A nanobody against small ribosomal subunit protein uS8

This site on small ribosomal subunit protein uS8 poses a problem of mixed chemistry. Methionine, leucine, valine and tryptophan side chains lie among glutamates, lysines and exposed backbone, so a binder has to cover nonpolar surface without leaving buried polar groups short of partners.

The target sequence is: MSVNDPIADMLTRIRNGIMAGHAMVAMPSSKIKVEIARILKEEGYIEDYEVAEEAENSARKVLRLKLKYVGERRQRKPVITGLERVSKPGRRIYTPKSEIPWVLSGMGIAILSTPKGVMTGQQARKLGVGGEILCKVW

The starting nanobody, 118 residues long, is: QVQLQESGGGLVQAGGSLRLSCTTSGFTFSDYTVSWFRQAPGEEREFVGRIILGASAIRYADSVKGRFTISRDNAKNTFYLQMNSLKTEDTAVYYCAALEFGSRTPYWGQGTQVTVSS

Modelled complex:
């Protein structure tokens, strides 16, 4: 089967990598995935991300995320403790600025696609814009 | 039983500094994330910053980056919020909150008032 929800696929790869304790995860790159990765890094959920060619002279690009953990090696805990896909193909979820959800009272984040770019729910509230709720992270 | 108690609030002039403390009991820092929030009268509660086990997992709201610093003292079971270059818009009740890994229900402190006068 083809991947009909690239964002859900991204979140699943991250979740699986965390459950396995992997240092990094990889996926096909796209503009929206890179924007989500940027926010995850800026908000402290991942250590880093990069985009590279899949192979020498390849037009296809790979997005790699370096997952973030804290604590001792065998007892370390992932910084990301939860991931939720909100808007899905065939059932898009939009919110006006006044109804942007809080995630765990603000301890987590919502990531939105807005007319002013991809941003956190808090950033969207400050800018006075609503948008499509892509996912929640905590 | 998990408990949090904020202290260190008070009146300070703009441009000044203040350090808040959040004293905790009933948990170890390795099992929890700790956050600072603030709320001015008539406004929504605003995220200030979060610390997860280890300094590498600290996140700040844009409005306080470069001015506020979160730290901890494991021996004293205490988190700190160092607030520098204070502005009148920093006036609020400041709360600490703790969330255990895997939980969706945070524990909240009672809050401490910070008032920044011009």
């Amino acid at each position: 089967m083809s991947v009909n929800d690239p964002i859900a696929d991204m979140l699943t790869r991250i979740r699986n990598g965390i459950m396995a304790g992997h240092a990094m995860v990889a996926m096909p790159s796209s503009k929206i995935k890179v924007e989500i990765a940027r926010i995850l890094k800026e908000e402290g959920y991942i250590e880093d991300y990069e985009v590279a060619e899949e192979a020498e002279n390849s037009a296809r690009k790979v997005l790699r995320l370096k997952l973030k953990y804290v604590g001792e090696r065998r007892q370390r805990k992932p910084v990301i403790t939860g991931l939720e896909r909100v808007s899905k193909p065939g059932r898009r979820i939009y919110t006006p600025k006044s109804e942007i959800p809080w995630v765990l009272s603000g301890m987590g984040i919502a990531i939105l696609s807005t007319p002013k770019g991809v941003m956190t729910g808090q950033q969207a509230r400050k800018l006075g814009v609503g948008g499509e709720i892509l996912c929640k992270v905590w | 039983q998990v408990q949090l108690q904020e202290s260190g609030g008070g009146l300070v002039q703009a441009g000044g500094s203040l350090r808040l403390s959040c004293t905790t009991s009933g948990f170890t820092f390795s099992d929890y994330t700790v956050s600072w929030f603030r709320q001015a009268p008539g406004e929504e509660r605003e995220f200030v910053g979060r610390i997860i086990l280890g300094a590498s997992a600290i996140r700040y709201a844009d409005s306080v980056k470069g001015r506020f610093t979160i730290s901890r003292d494991n021996a004293k079971n205490t988190f700190y919020l160092q607030m520098n270059s204070l502005k009148t818009e920093d006036t609020a009740v400041y709360y600490c909150a703790a969330l255990e890994f895997g939980s969706r229900t945070p524990y909240w402190g009672q809050g401490t008032q910070v008032t920044v006068s011009s």

All structures and effects on binding described here are computed rather than measured. Numbering is sequential along each chain and follows no antibody scheme. Each candidate is made from the template, meaning the best design so far.

In the starting model, the nanobody's S35, F37, L99 and P106 gather around target M107, which sits on a strand. CDR2 reaches target E43, K68, V70 and V79, while CDR3 also meets target K77, T81 and L104.

1. The first candidate changes S to D at position 30 in CDR1 and L to V at position 53 in CDR2, and is predicted to be advantageous. S30 only grazes target K77 and L53 rests on target V70, whereas neither replacement keeps a steady contact. Elsewhere, binder R59 gains a hydrogen bond to the backbone of target E42, and binder F101 leaves target T81. These contacts do not readily explain the gain. Both substitutions enter the template.

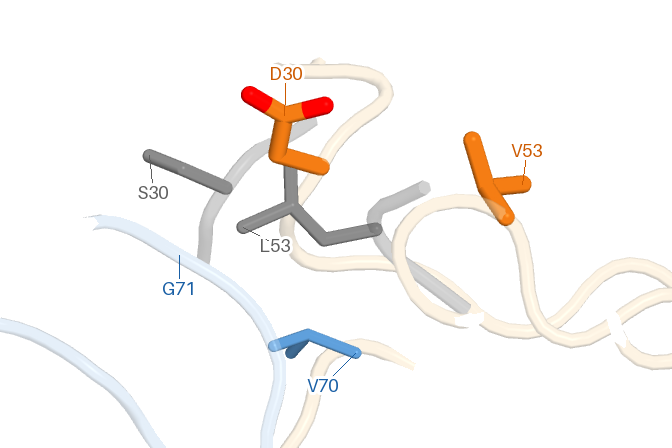
S to D at 30 and L to V at 53, with old side chains gray, new ones orange, and target V70 and G71 blue. Each close-up shows one of several predicted models, with close polar atoms joined by dashes; the discussion ignores those that don't recur across predictions.

2. S to W at position 35 in CDR1, together with R to S at position 59 in CDR2, is computed to be unfavorable. Tryptophan still lies against target M107, which binder W108 now touches too. But R59 lies along target E42 and E43 and hydrogen-bonds to the backbone of target K41 and E42, and serine keeps none of this. Losing that hold on the helix is a plausible cost, though the tryptophan may share the blame.

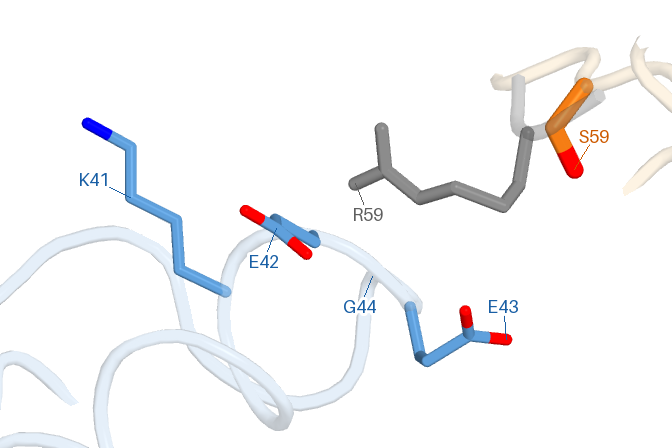
R to S at 59, shown with target K41, E42, E43 and G44.

3. Pairing S to I at position 35 with R to D at position 104 in CDR3 is predicted to be severely damaging. In the template, these positions touch target M107 and L104, respectively. The candidate cannot be placed reliably on the target, so crowding by the branched isoleucine and harm from the charge reversal both remain conjectures.

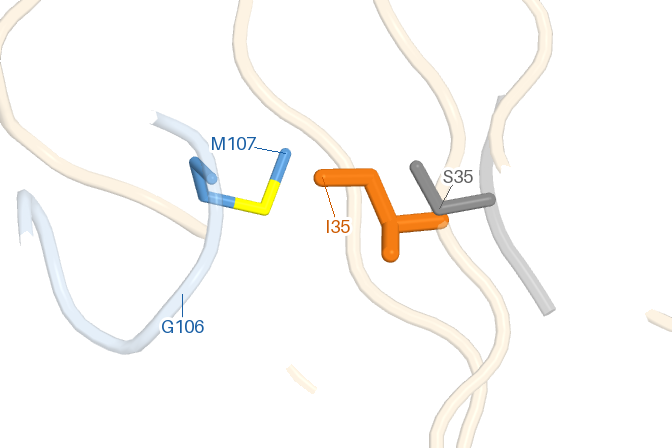
S to I at 35, shown with target G106 and M107.

4. The same sites now change from S to R at position 35 and R to K at position 104, with an unfavorable computed result. R35 stays against target M107 and adds a hydrogen bond to its backbone, while the lysine meets target W138 in place of L104. Binder A55 picks up target V70, and binder I52 loses target G44. The new hydrogen bond apparently fails to pay for the other changes.

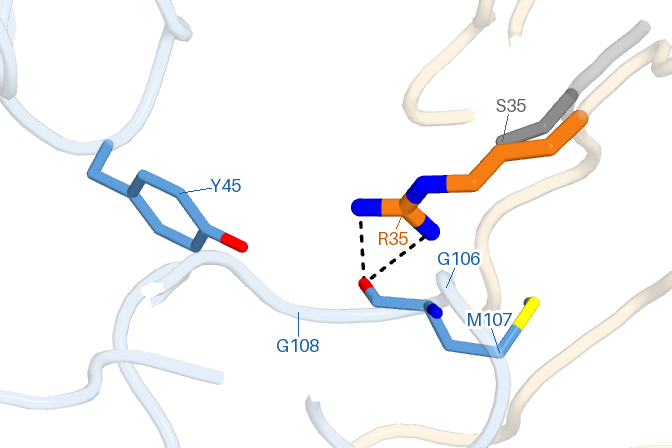
S to R at 35, shown with target Y45, G106, M107 and G108.

5. Two CDR3 substitutions, L to A at position 99 and P to S at position 106, are predicted to be damaging. Both original residues sit against target M107, which their smaller replacements hardly reach. Binder I52 also loses target G44 and V79, although binder R50 and R59 gain hydrogen bonds to the target backbone. The likely lesson is that nonpolar cover around the methionine is hard to replace.

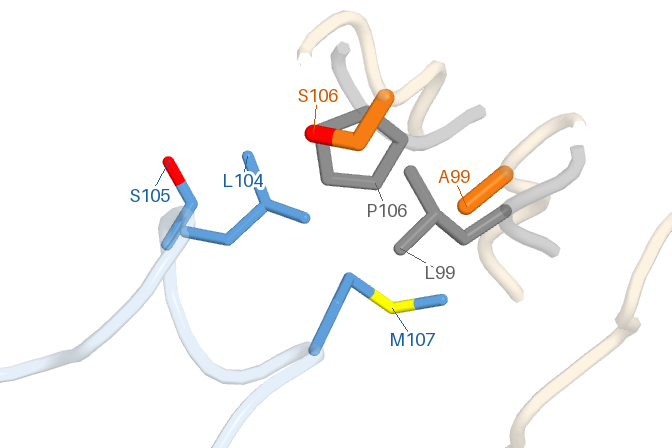
L to A at 99 and P to S at 106, shown with target L104, S105 and M107.

6. On its own, G to I at position 54 in CDR2 is computed to be highly unfavorable. The glycine only brushes target V70, yet with isoleucine the model finds no convincing complex. There may be no room for a bulky side chain, or the loop may need a backbone conformation that glycine adopts easily.

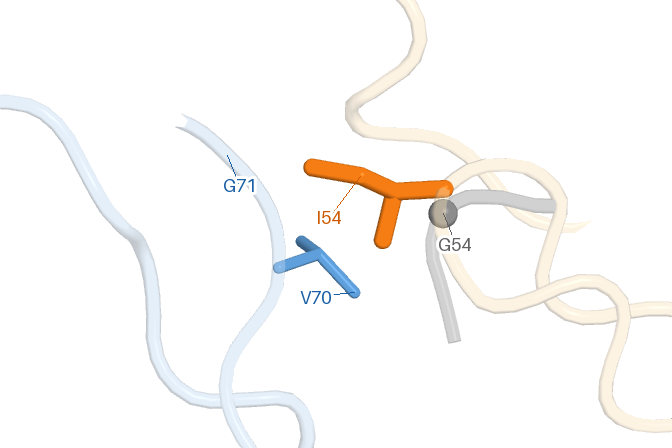
G to I at 54, with the candidate laid onto the template's pose beside target V70 and G71.

7. Changing R to D at position 59 is predicted to be severely damaging. No dependable pose remains to show what replaces the arginine's contacts with target K41, E42 and E43. Aspartate is much shorter and would bring negative charge toward two glutamates, so lost reach and repulsion are the natural explanations.

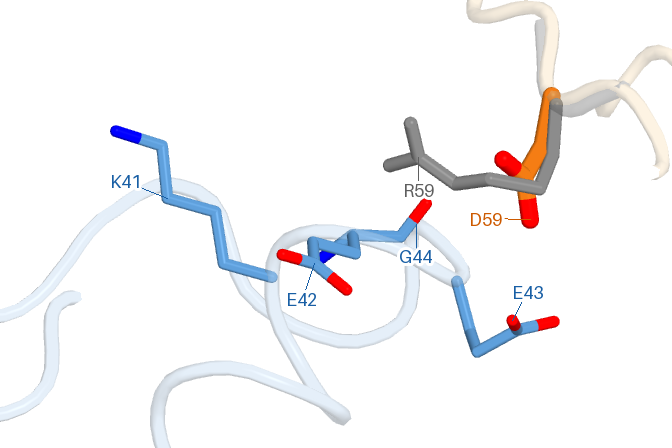
R to D at 59, with the candidate laid onto the template's pose beside target K41 through G44.

8. This candidate combines A to G at position 55 in CDR2 with R to G at position 104, and the prediction is unfavorable. Position 55 gives up its contact with target K68, and position 104 now scarcely touches target L104. Binder R45 loses its hydrogen bond to the backbone of target S105, though binder L99 and F101 gain contacts with target L104 and T81, respectively. The glycines probably remove useful surface and may loosen their loops.

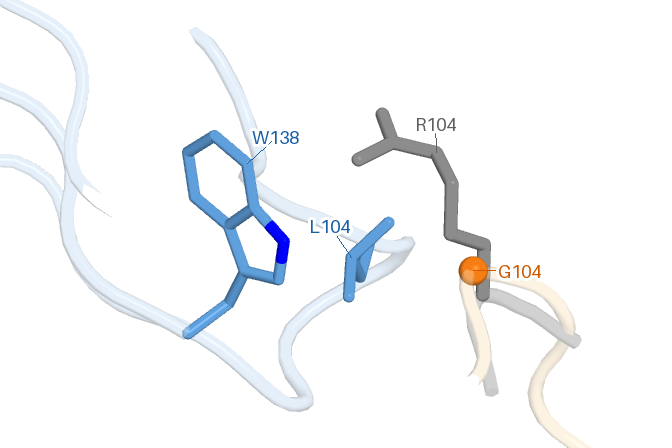
R to G at 104, shown with target L104 and W138.

9. Within CDR2, R to Y at position 50 and R to P at position 59 are computed to be highly unfavorable. The template's R50 forms a salt bridge with target E43, so this pair removes two positive charges facing the acidic patch. Proline may also distort the backbone, but without a trustworthy model of the complex these remain inferences.

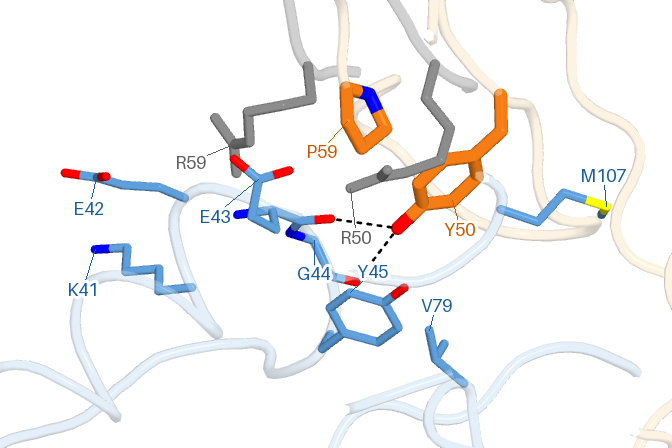
R to Y at 50 and R to P at 59, shown with target residues including E42, E43, V79 and M107.

10. A single CDR2 substitution, A to D at position 57, is predicted to be advantageous. Alanine makes only glancing contact with target G44 and K68, whereas aspartate lies against K68 and forms a salt bridge with it. Giving that lysine an oppositely charged partner is the probable source of the gain. D57 joins the template.

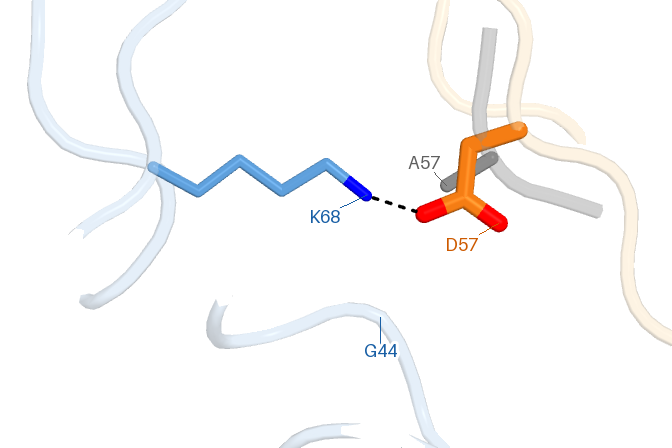
A to D at 57, shown with target G44 and K68.

11. R to K at position 59 and R to N at position 104 are together computed to be favorable. Lysine gives up the arginine's hydrogen bonds to the target backbone but stays against target E43 and forms a salt bridge with it. At binder position 104, packing on target L104 and W138 gives way to a hydrogen bond with W138. Either exchange could account for the improvement, and both are carried forward.

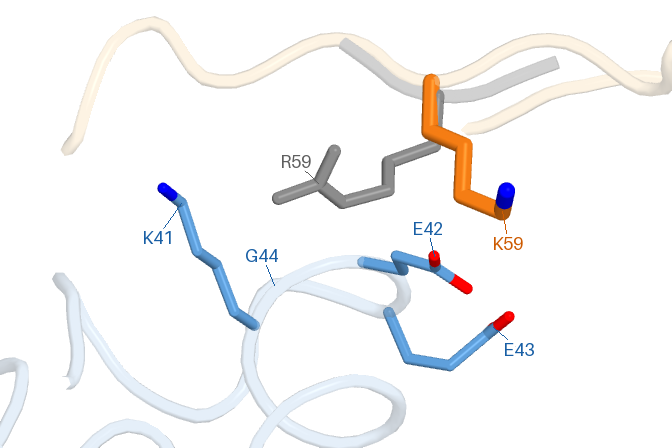
R to K at 59, shown with target K41, E42, E43 and G44.

12. With G to Y at position 54 and D to N at position 57, the predicted effect is severely damaging. The complex is too uncertain for its contacts to be read. Neutral asparagine cannot keep the salt bridge to target K68, and tyrosine adds bulk near target V70. The result echoes that of isoleucine at 54, although here the two causes cannot be separated.

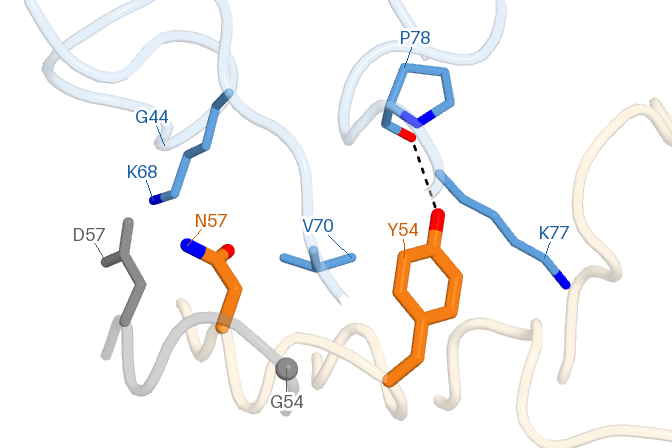
G to Y at 54 and D to N at 57, shown with target residues including K68, V70 and K77.

13. D to E at position 57, accompanied by N to R at position 104, is computed to be unfavorable. Glutamate preserves the salt bridge with target K68 but no longer nestles against it. The restored arginine leans on target W138 without the asparagine's hydrogen bond, and binder R50 gains a salt bridge with target E43. This suggests that fit matters as well as charge, at one or both positions.

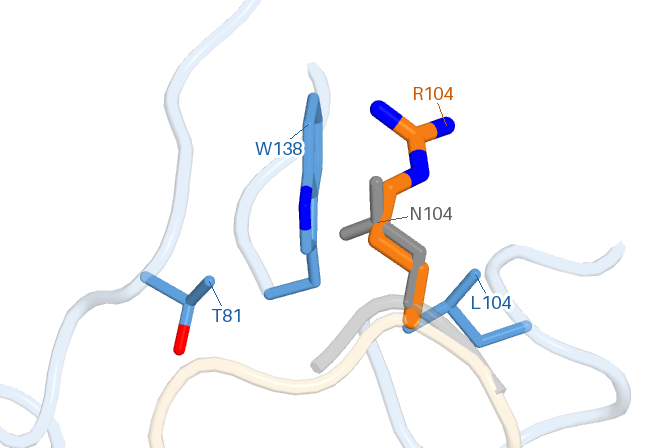
N to R at 104, shown with target T81, L104 and W138.

14. The combination of S to V at position 35 and L to N at position 99 is predicted to be damaging. Valine maintains contact with target M107, but asparagine barely reaches target L104 and M107, both of which leucine covers. Binder R45 and P106 gain contacts with target W102 and L104, respectively. As with alanine at 99, lost hydrophobic packing is a reasonable explanation, though neither substitution is tested alone.

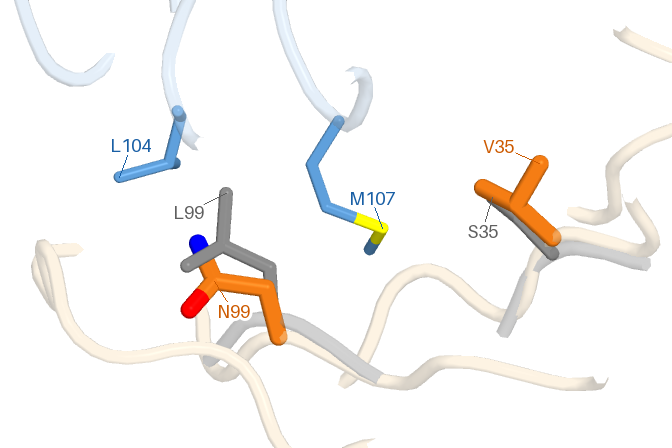
L to N at 99 and S to V at 35, shown with target L104 and M107.

15. I to L at position 52 in CDR2, with P to M at position 106, is computed to be highly unfavorable. Leucine meets target Y45 and V79 instead of G44, and methionine touches target L104 as well as M107. Binder T33, F37 and F47 also gain packing. However, binder R45 and G102 lose hydrogen bonds to target S105 and T81, respectively, and binder K59 no longer rests on target E43. The new side chains seem to shift the nanobody at the expense of these contacts.

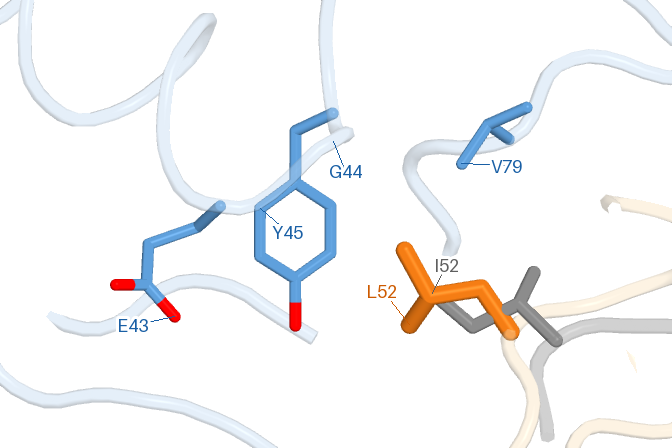
I to L at 52, with the template laid onto the new pose beside target E43, G44, Y45 and V79.

The best design is candidate 11, which carries D30, V53, D57, K59 and N104. It is predicted to be far more favorable than the start, and its interface is modelled with confidence.

Its sequence is: QVQLQESGGGLVQAGGSLRLSCTTSGFTFDDYTVSWFRQAPGEEREFVGRIIVGASDIKYADSVKGRFTISRDNAKNTFYLQMNSLKTEDTAVYYCAALEFGSNTPYWGQGTQVTVSS

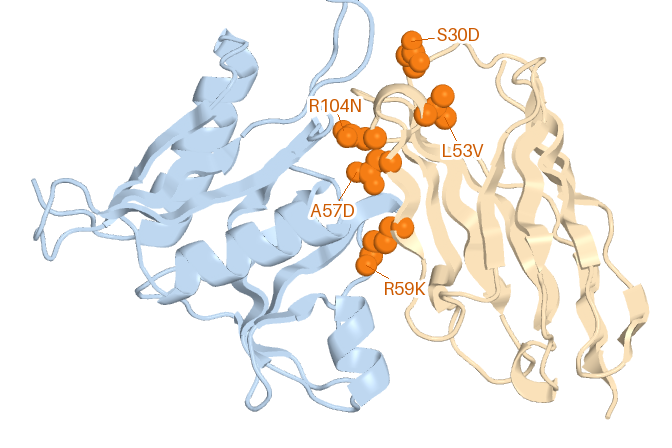
The final complex, with the target pale blue, the binder pale orange, and side chains that differ from the start as orange spheres.

The predictions favor a binder that surrounds target M107 with nonpolar F37, L99 and P106, alongside a small S35. Every larger residue at 35 fares worse, though always in company with another substitution. Binder F101 covers target V70, K77 and V79. The framework contributes as well, with R45 and W108 on target S105, F47 on target Q122, and E44 paired with target R125.

Around this core, the predictions favor complementary polar groups: aspartate at 57 for target K68, most clearly, and positive side chains at 50 and 59 for target E43. Asparagine at 104, hydrogen-bonded to target W138, does well in combination with K59. They argue against bulk at 54, loss of the positive charge at 59, and small or polar replacements at 99, and they caution against extra packing that costs existing hydrogen bonds.